Q: The target is a lysozyme inhibitor LprI-like N-terminal domain-containing protein, possibly just one domain of it: MKKFLSILFASTISMGALANCEIYFNDPVDVAKCYEDESYAKVTTNLKKLSEQSKEQISYNPNVLKDLTNSQKDWLTYRNSYCTTYSNYHGEKNNHSNCIVKLNNERAKQLKADIDAN

The starting binder is a nanobody: QVQLVESVGGLVQPGDSLRLSCAASGPTFRPYIVAWFRQVPGKEREFVSHIRPFYPPEYADSVEGRFTISRDSAKRTVYLQMNTLAPEDTAAYYCAAALRPASDYFDEDNYASWGQGTLVTVSS

A model of the two together, with the target as the first chain:
Amino acid sequence: MKKFLSILFASTISMGALANCEIYFNDPVDVAKCYEDESYAKVTTNLKKLSEQSKEQISYNPNVLKDLTNSQKDWLTYRNSYCTTYSNYHGEKNNHSNCIVKLNNERAKQLKADIDAN
Amino acid sequence: QVQLVESVGGLVQPGDSLRLSCAASGPTFRPYIVAWFRQVPGKEREFVSHIRPFYPPEYADSVEGRFTISRDSAKRTVYLQMNTLAPEDTAAYYCAAALRPASDYFDEDNYASWGQGTLVTVSS
């Protein structure tokens, strides 16, 4: 933890191309998908950090990386199916994409807490 | 509409390095995903590398560790630094831009704009 993987974590603070997705796209559908990409990058960034930390456990927990990978696959399946369900019950514009972004942000926070706990 | 122009390629020796550039132009264009593909004559075009916001660059297994893709947003230019070139890297190199988000960035069908291609020859 004190090694501060955040120093090595350039991808969480997207490179100089970060800004509003509106600099890339005018179509609202494309803008929404760009924000899905942005929020999911936070998930993969934290997943990578946690994976690097987890290598310290391999000698006494040889399945630790496999377990993490499987949990991420299961979470992604859940995210996609739930956001389809969410869009069936909620009528706001871009409801499916809003759901994806929300769940991505929540997962990123969850993985951050795991990183911080070791 | 987006126009992509690759730099001139070249003839090099095995072990040499070469840097390709891909300049984008257009009144409102800012490329979201830019990729390099290559094609050996008589073969299918294959993915080499791509760069997109928020993520690290990605590479084909055959070039990972030797090639580096980078972007200069101020110049609207993407570069491919090719190190430790070998005869099997001989190909026409194309840059391509995706104008919409895609689900598969390795698939050439998701790239709407293409450069003319530039030949890189690695002799022995």
């Amino acid at each position: 933890m004190k090694k501060f993987l955040s120093i090595l974590f350039a991808s969480t603070i997207s490179m100089g191309a970060l800004a509003n997705c509106e600099i890339y796209f005018n179509d609202p559908v494309d803008v929404a998908k760009c924000y899905e990409d942005e929020s999911y990058a936070k998930v993969t960034t934290n997943l990578k950090k946690l994976s690097e930390q987890s290598k310290e456990q391999i000698s006494y927990n040889p399945n630790v990386l496999k377990d993490l990978t499987n949990s991420q696959k299961d979470w992604l399946t859940y995210r996609n199916s739930y956001c389809t369900t969410y869009s069936n019950y909620h009528g706001e514009k871009n409801n499916h994409s809003n759901c994806i972004v929300k769940l991505n942000n929540e997962r990123a926070k969850q993985l951050k807490a795991d990183i911080d706990a070791n | 509409q987006v126009q992509l122009v690759e730099s001139v390629g070249g003839l090099v020796q095995p072990g040499d390095s070469l840097r390709l550039s891909c300049a984008a132009s257009g009144p409102t264009f800012r490329p979201y995903i830019v990729a390099w593909f290559r094609q050996v004559p008589g073969k299918e075009r294959e993915f080499v590398s791509h760069i997109r916001p928020f993520y690290p660059p990605e590479y084909a297994d055959s070039v990972e560790g030797r090639f580096t893709i980078s972007r200069d947003s101020a110049k609207r230019t993407v570069y491919l630094q090719m190190n430790t070139l070998a005869p099997e890297d001989t190909a026409a190199y194309y840059c391509a831009a995706a104008l919409r988000p895609a689900s598969d960035y390795f698939d050439e069908d998701n790239y709407a704009s293409w450069g003319q291609g530039t030949l890189v020859t690695v002799s022995s």

Where do they meet?

A: On a largely helical patch, where the target's Tyr24, Phe25 and Cys34 lie near its acidic Asp30, Asp37 and Glu38. Numbering is sequential along each chain, with no antibody scheme. Every structure and outcome here is computed; nothing is measured. Each candidate makes one change to the template, the best nanobody so far.

Q: Assume Pro53→Tyr is introduced in CDR2. Is binding predicted to drop?

A: Yes, sharply. Pro53 rests against the target's Tyr24, and with tyrosine no reliable complex emerges. The larger ring may not fit, or the loop may need proline's rigidity.

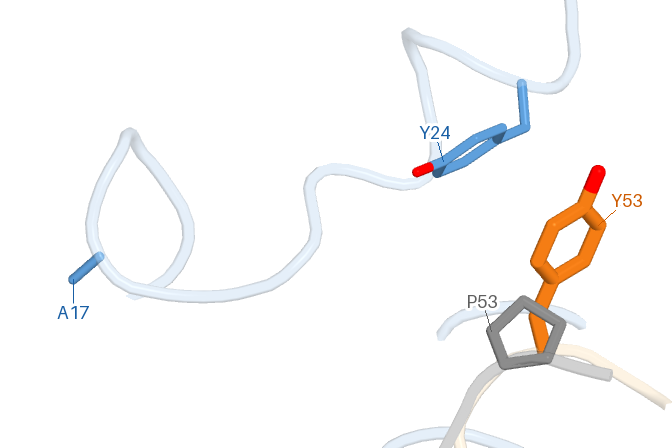
Pro53→Tyr near the target's Ala17 and Tyr24, with the old side chain gray, the new one orange and target residues blue. These views use one predicted model apiece and draw its polar contacts as dashes; the discussion ignores those that don't recur across predictions.

Q: Does Tyr32→Leu in CDR1 make a better or a worse binder?

A: A worse one, as predicted. Tyr32 lies against the target's Tyr24, Phe25 and Cys34 and hydrogen-bonds to its Asp37. Leucine, lacking both ring and hydroxyl, leaves the binding mode uncertain.

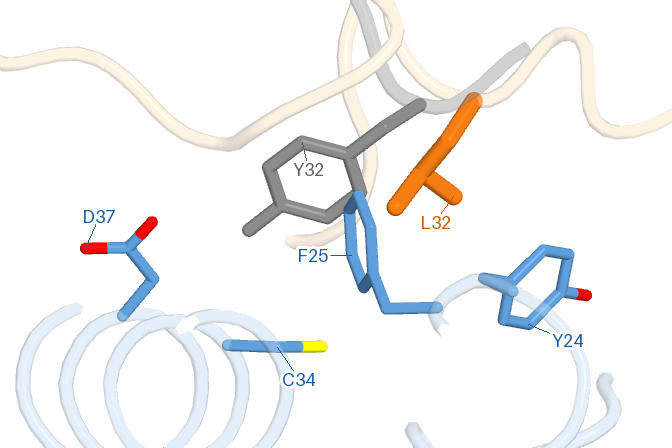
Tyr32→Leu beside the target's Tyr24, Phe25, Cys34 and Asp37.

Q: Up, down or flat: binding after Phe54→Ser in CDR2?

A: Down, by prediction. Phe54 covers the target's Cys34, Asp37 and Glu38. Small, polar serine probably cannot fill that space, and the nanobody finds no dependable placement.

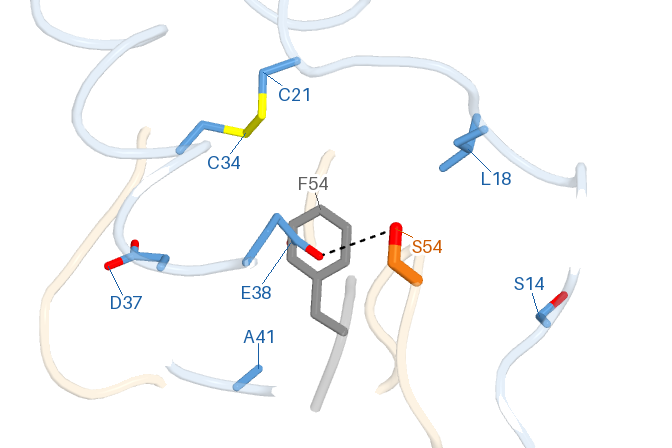
Phe54→Ser with the target's Cys34, Asp37 and Glu38.

Q: Suppose CDR3 takes Tyr105→Ile. Is binding expected to fall?

A: No, it's expected to stay level. The hydrogen bond to the target's Asp37 disappears, while the nanobody shifts and its Pro101 reaches the target's Cys34. That bond seems dispensable, but the template keeps Tyr105.

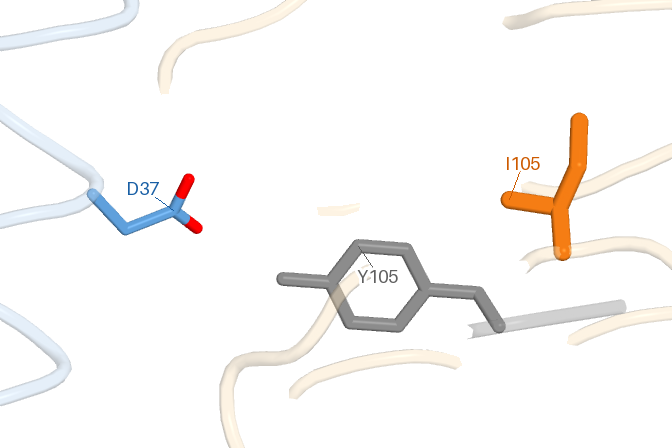
Tyr105→Ile near the target's Asp37.

Q: Better or worse with Tyr55→Met in CDR2?

A: Predicted to be much worse. Tyr55 presses against the target's Asp37 and Ala41 and hydrogen-bonds to their backbone. Flexible methionine offers neither a flat ring nor a hydroxyl, and yields no trustworthy complex.

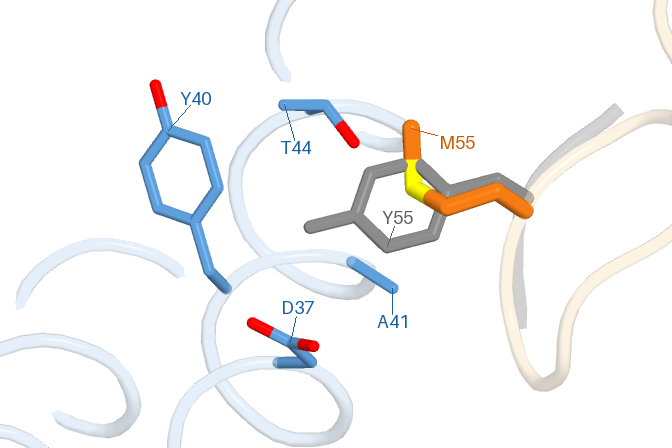
Tyr55→Met beside the target's Asp37, Tyr40, Ala41 and Thr44.

Q: Up, down or flat after Tyr32→Arg?

A: Predicted binding is far down, with no convincing arrangement. Arginine could in principle pair with the target's Asp37, but presumably cannot replace tyrosine's fit against Tyr24, Phe25 and Cys34.

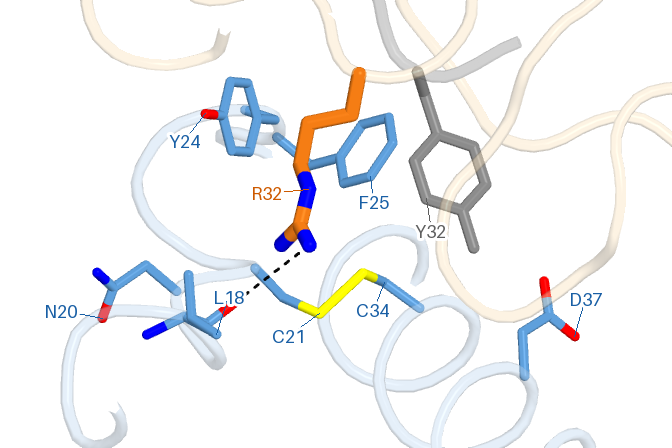
Tyr32→Arg among the target's Tyr24, Phe25, Cys34 and Asp37.

Q: Assume Arg30→Pro in CDR1. Does predicted binding drop?

A: No, it rises, and this candidate becomes the template. Proline touches the target's Tyr24 just as arginine does, but the nanobody resettles, bringing its Phe29 onto the target's Ile23, Tyr24 and Phe25. Proline's restricted backbone may shape the loop to suit this nonpolar patch.

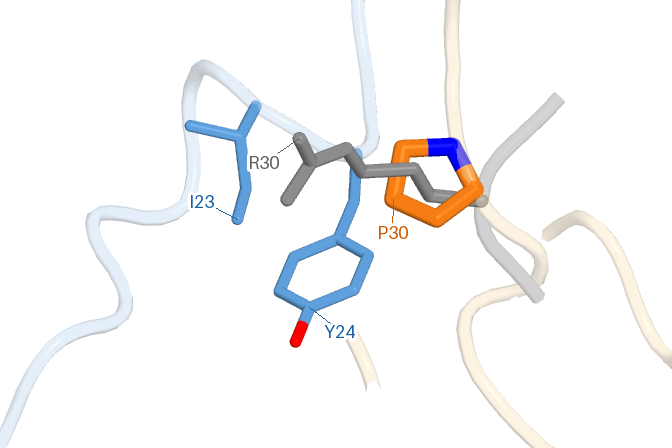
Arg30→Pro next to the target's Ile23 and Tyr24.

Q: Does Pro101→Trp in CDR3 make it better or worse?

A: Better, in the prediction, and it is carried forward. Tryptophan keeps proline's contacts with the target's Phe25, Asp30 and Lys33, and also reaches Asp37, forming a hydrogen bond. The nanobody's Arg52 and Arg100 gain salt bridges to the target's Asp37 and Asp27, respectively. A broad ring with an NH donor seems well matched to this partly oily, partly acidic surface.

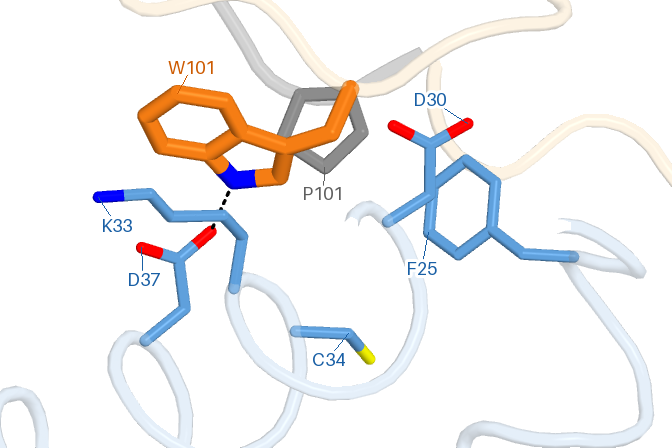
Pro101→Trp against the target's Phe25, Asp30, Lys33 and Asp37.

Q: Up, down or flat for Phe29→Ser in CDR1?

A: Flat, as modelled, so Phe29 stays. Phenylalanine spans the target's Ile23 through Asn26, whereas serine touches Tyr24 and hydrogen-bonds to Ile23's backbone. Elsewhere, the nanobody's Tyr55 gains a hydrogen bond to the target's Asp37, while Trp101 loses its own and Arg100 loses one salt bridge. The gains and losses may cancel.

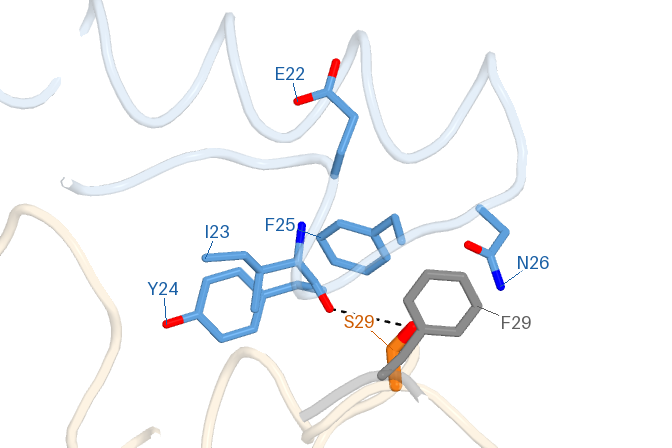
Phe29→Ser along the target's Glu22 to Asn26.

Q: Suppose Phe29→Met instead. Is a drop predicted?

A: No, binding is predicted to hold steady. Methionine covers the same target stretch, Ile23 through Asn26, so a ring appears unnecessary here. The template is unchanged.

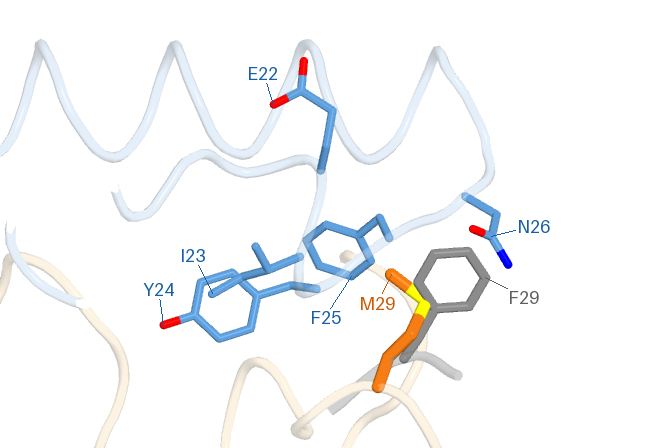
Phe29→Met beside the target's Ile23, Tyr24, Phe25 and Asn26.

Q: Better or worse with Leu99→Arg in CDR3?

A: Neither; the prediction is comparable, and Leu99 stays. Leucine only grazes the target's Phe25, and arginine makes no lasting contact. The nanobody's Trp101 switches its hydrogen bond from the target's Asp37 to Asp30, among other rearrangements, with no apparent benefit.

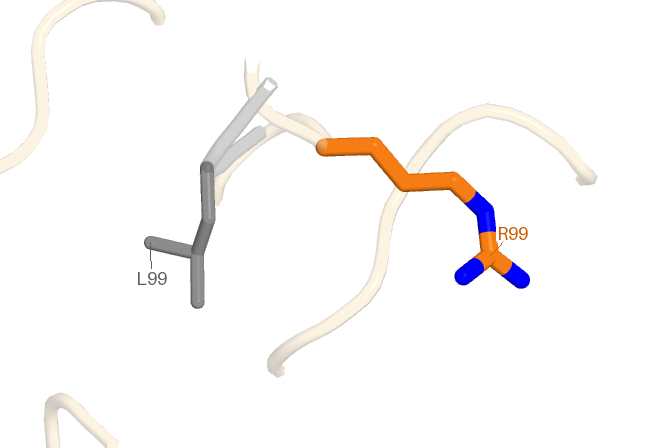
Leu99→Arg, with the old binder overlaid on the new pose and no target residue near enough to draw.

Q: Up, down or flat after Tyr55→Phe?

A: Up, by prediction, giving a new template. The hydrogen bonds to the target's backbone go, but the ring stays on its Asp37 and Ala41 and adds Tyr40. Given methionine's result on an earlier template, the ring probably matters here more than the hydroxyl.

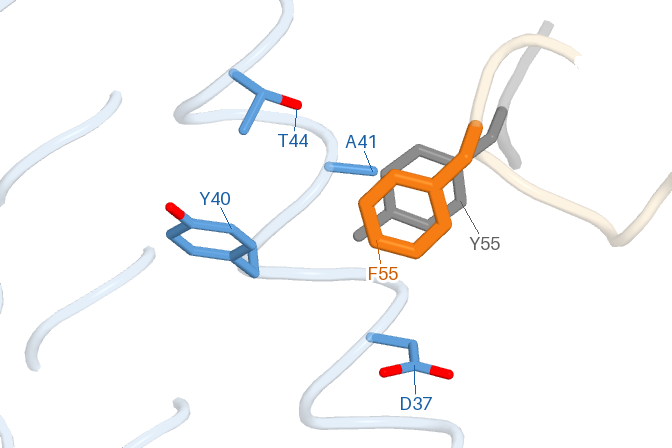
Tyr55→Phe against the target's Asp37, Tyr40, Ala41 and Thr44.

Q: Assume Phe29→Arg. Is binding expected to weaken?

A: No, it's expected to stay level. Arginine retains contact with the target's Tyr24, Phe25 and Asn26, adding hydrogen bonds to Asn26 and the backbone of Glu22. These may only repay the cost of shedding water. The template keeps Phe29.

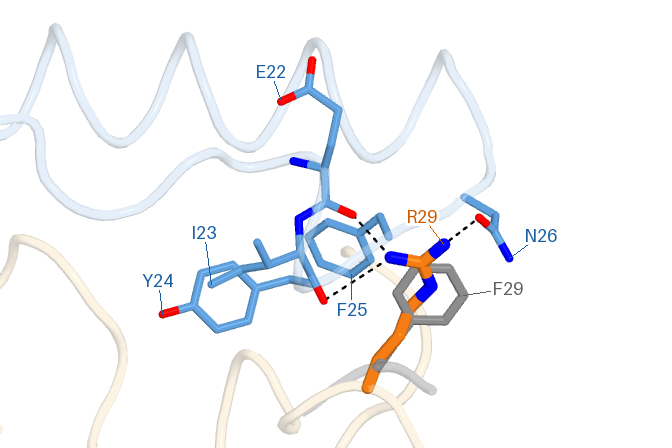
Phe29→Arg along the target's Glu22 to Asn26.

Q: Does Leu99→Glu make a better or a worse binder?

A: Neither, as computed, so it isn't kept. Leucine brushes the target's Phe25, and glutamate brushes both Phe25 and Asp30. The position is probably too peripheral for either charge to matter.

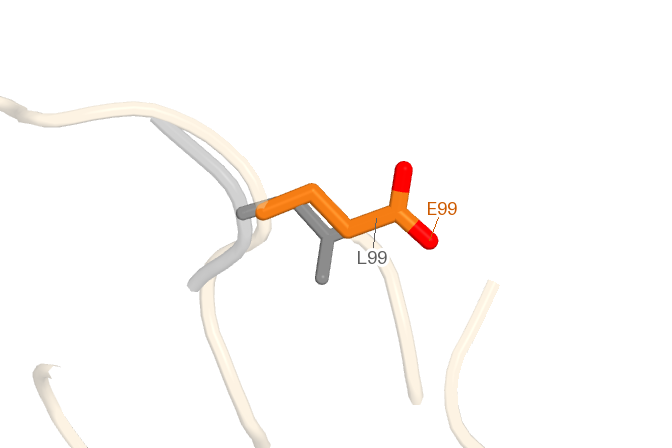
Leu99→Glu, with the old binder overlaid on the new pose and no target residue within drawing range.

Q: Up, down or flat with Tyr32→Glu?

A: Steeply down in the prediction, with no credible complex, so Tyr32 stays. Like leucine and arginine, glutamate lacks the ring that fits the target's Tyr24, Phe25 and Cys34. Its charge may also repel the target's Asp37.

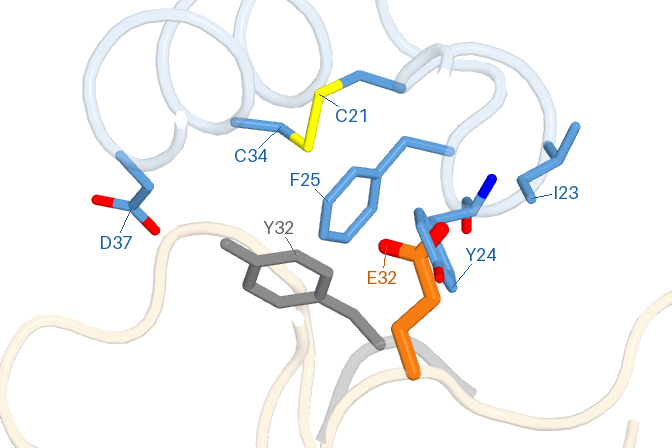
Tyr32→Glu, overlaid on the earlier design's pose, near the target's Tyr24, Phe25, Cys34 and Asp37.

Q: Which design comes out best overall?

A: The one combining Arg30→Pro, Pro101→Trp and Tyr55→Phe, with a confidently modelled interface and far better predicted binding than the start: QVQLVESVGGLVQPGDSLRLSCAASGPTFPPYIVAWFRQVPGKEREFVSHIRPFFPPEYADSVEGRFTISRDSAKRTVYLQMNTLAPEDTAAYYCAAALRWASDYFDEDNYASWGQGTLVTVSS

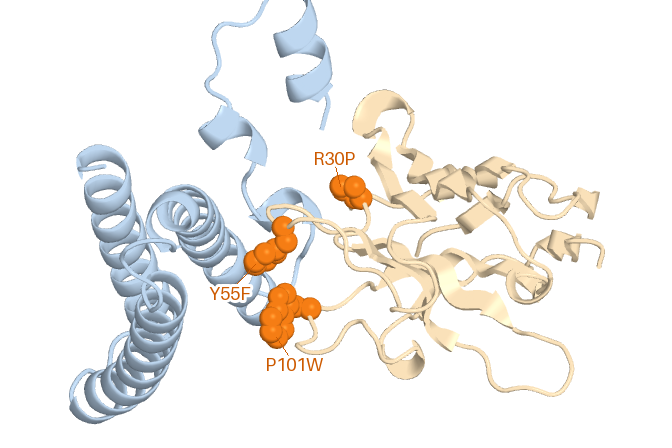
The whole final complex, with the target pale blue, the binder pale orange and side chains that differ from the start as orange spheres.

Q: What does this target want from a binder?

A: The predictions favor aromatic side chains around the target's Cys34 and Asp37: the nanobody's Tyr32 and Trp101, which both hydrogen-bond to Asp37, along with Phe54 and Phe55. They also favor compact prolines at nanobody positions 30 and 53, against the target's Tyr24. The nanobody's Arg52 and Arg100 pair with target aspartates, though no candidate tests them. Positions 29, 99 and 105 tolerate the changes tried without gaining from them.

The predictions argue against removing the rings at 32, 54 or 55, putting either charge at 32, or placing bulky tyrosine at 53. Close fit seems to count for more here than extra hydrogen bonds.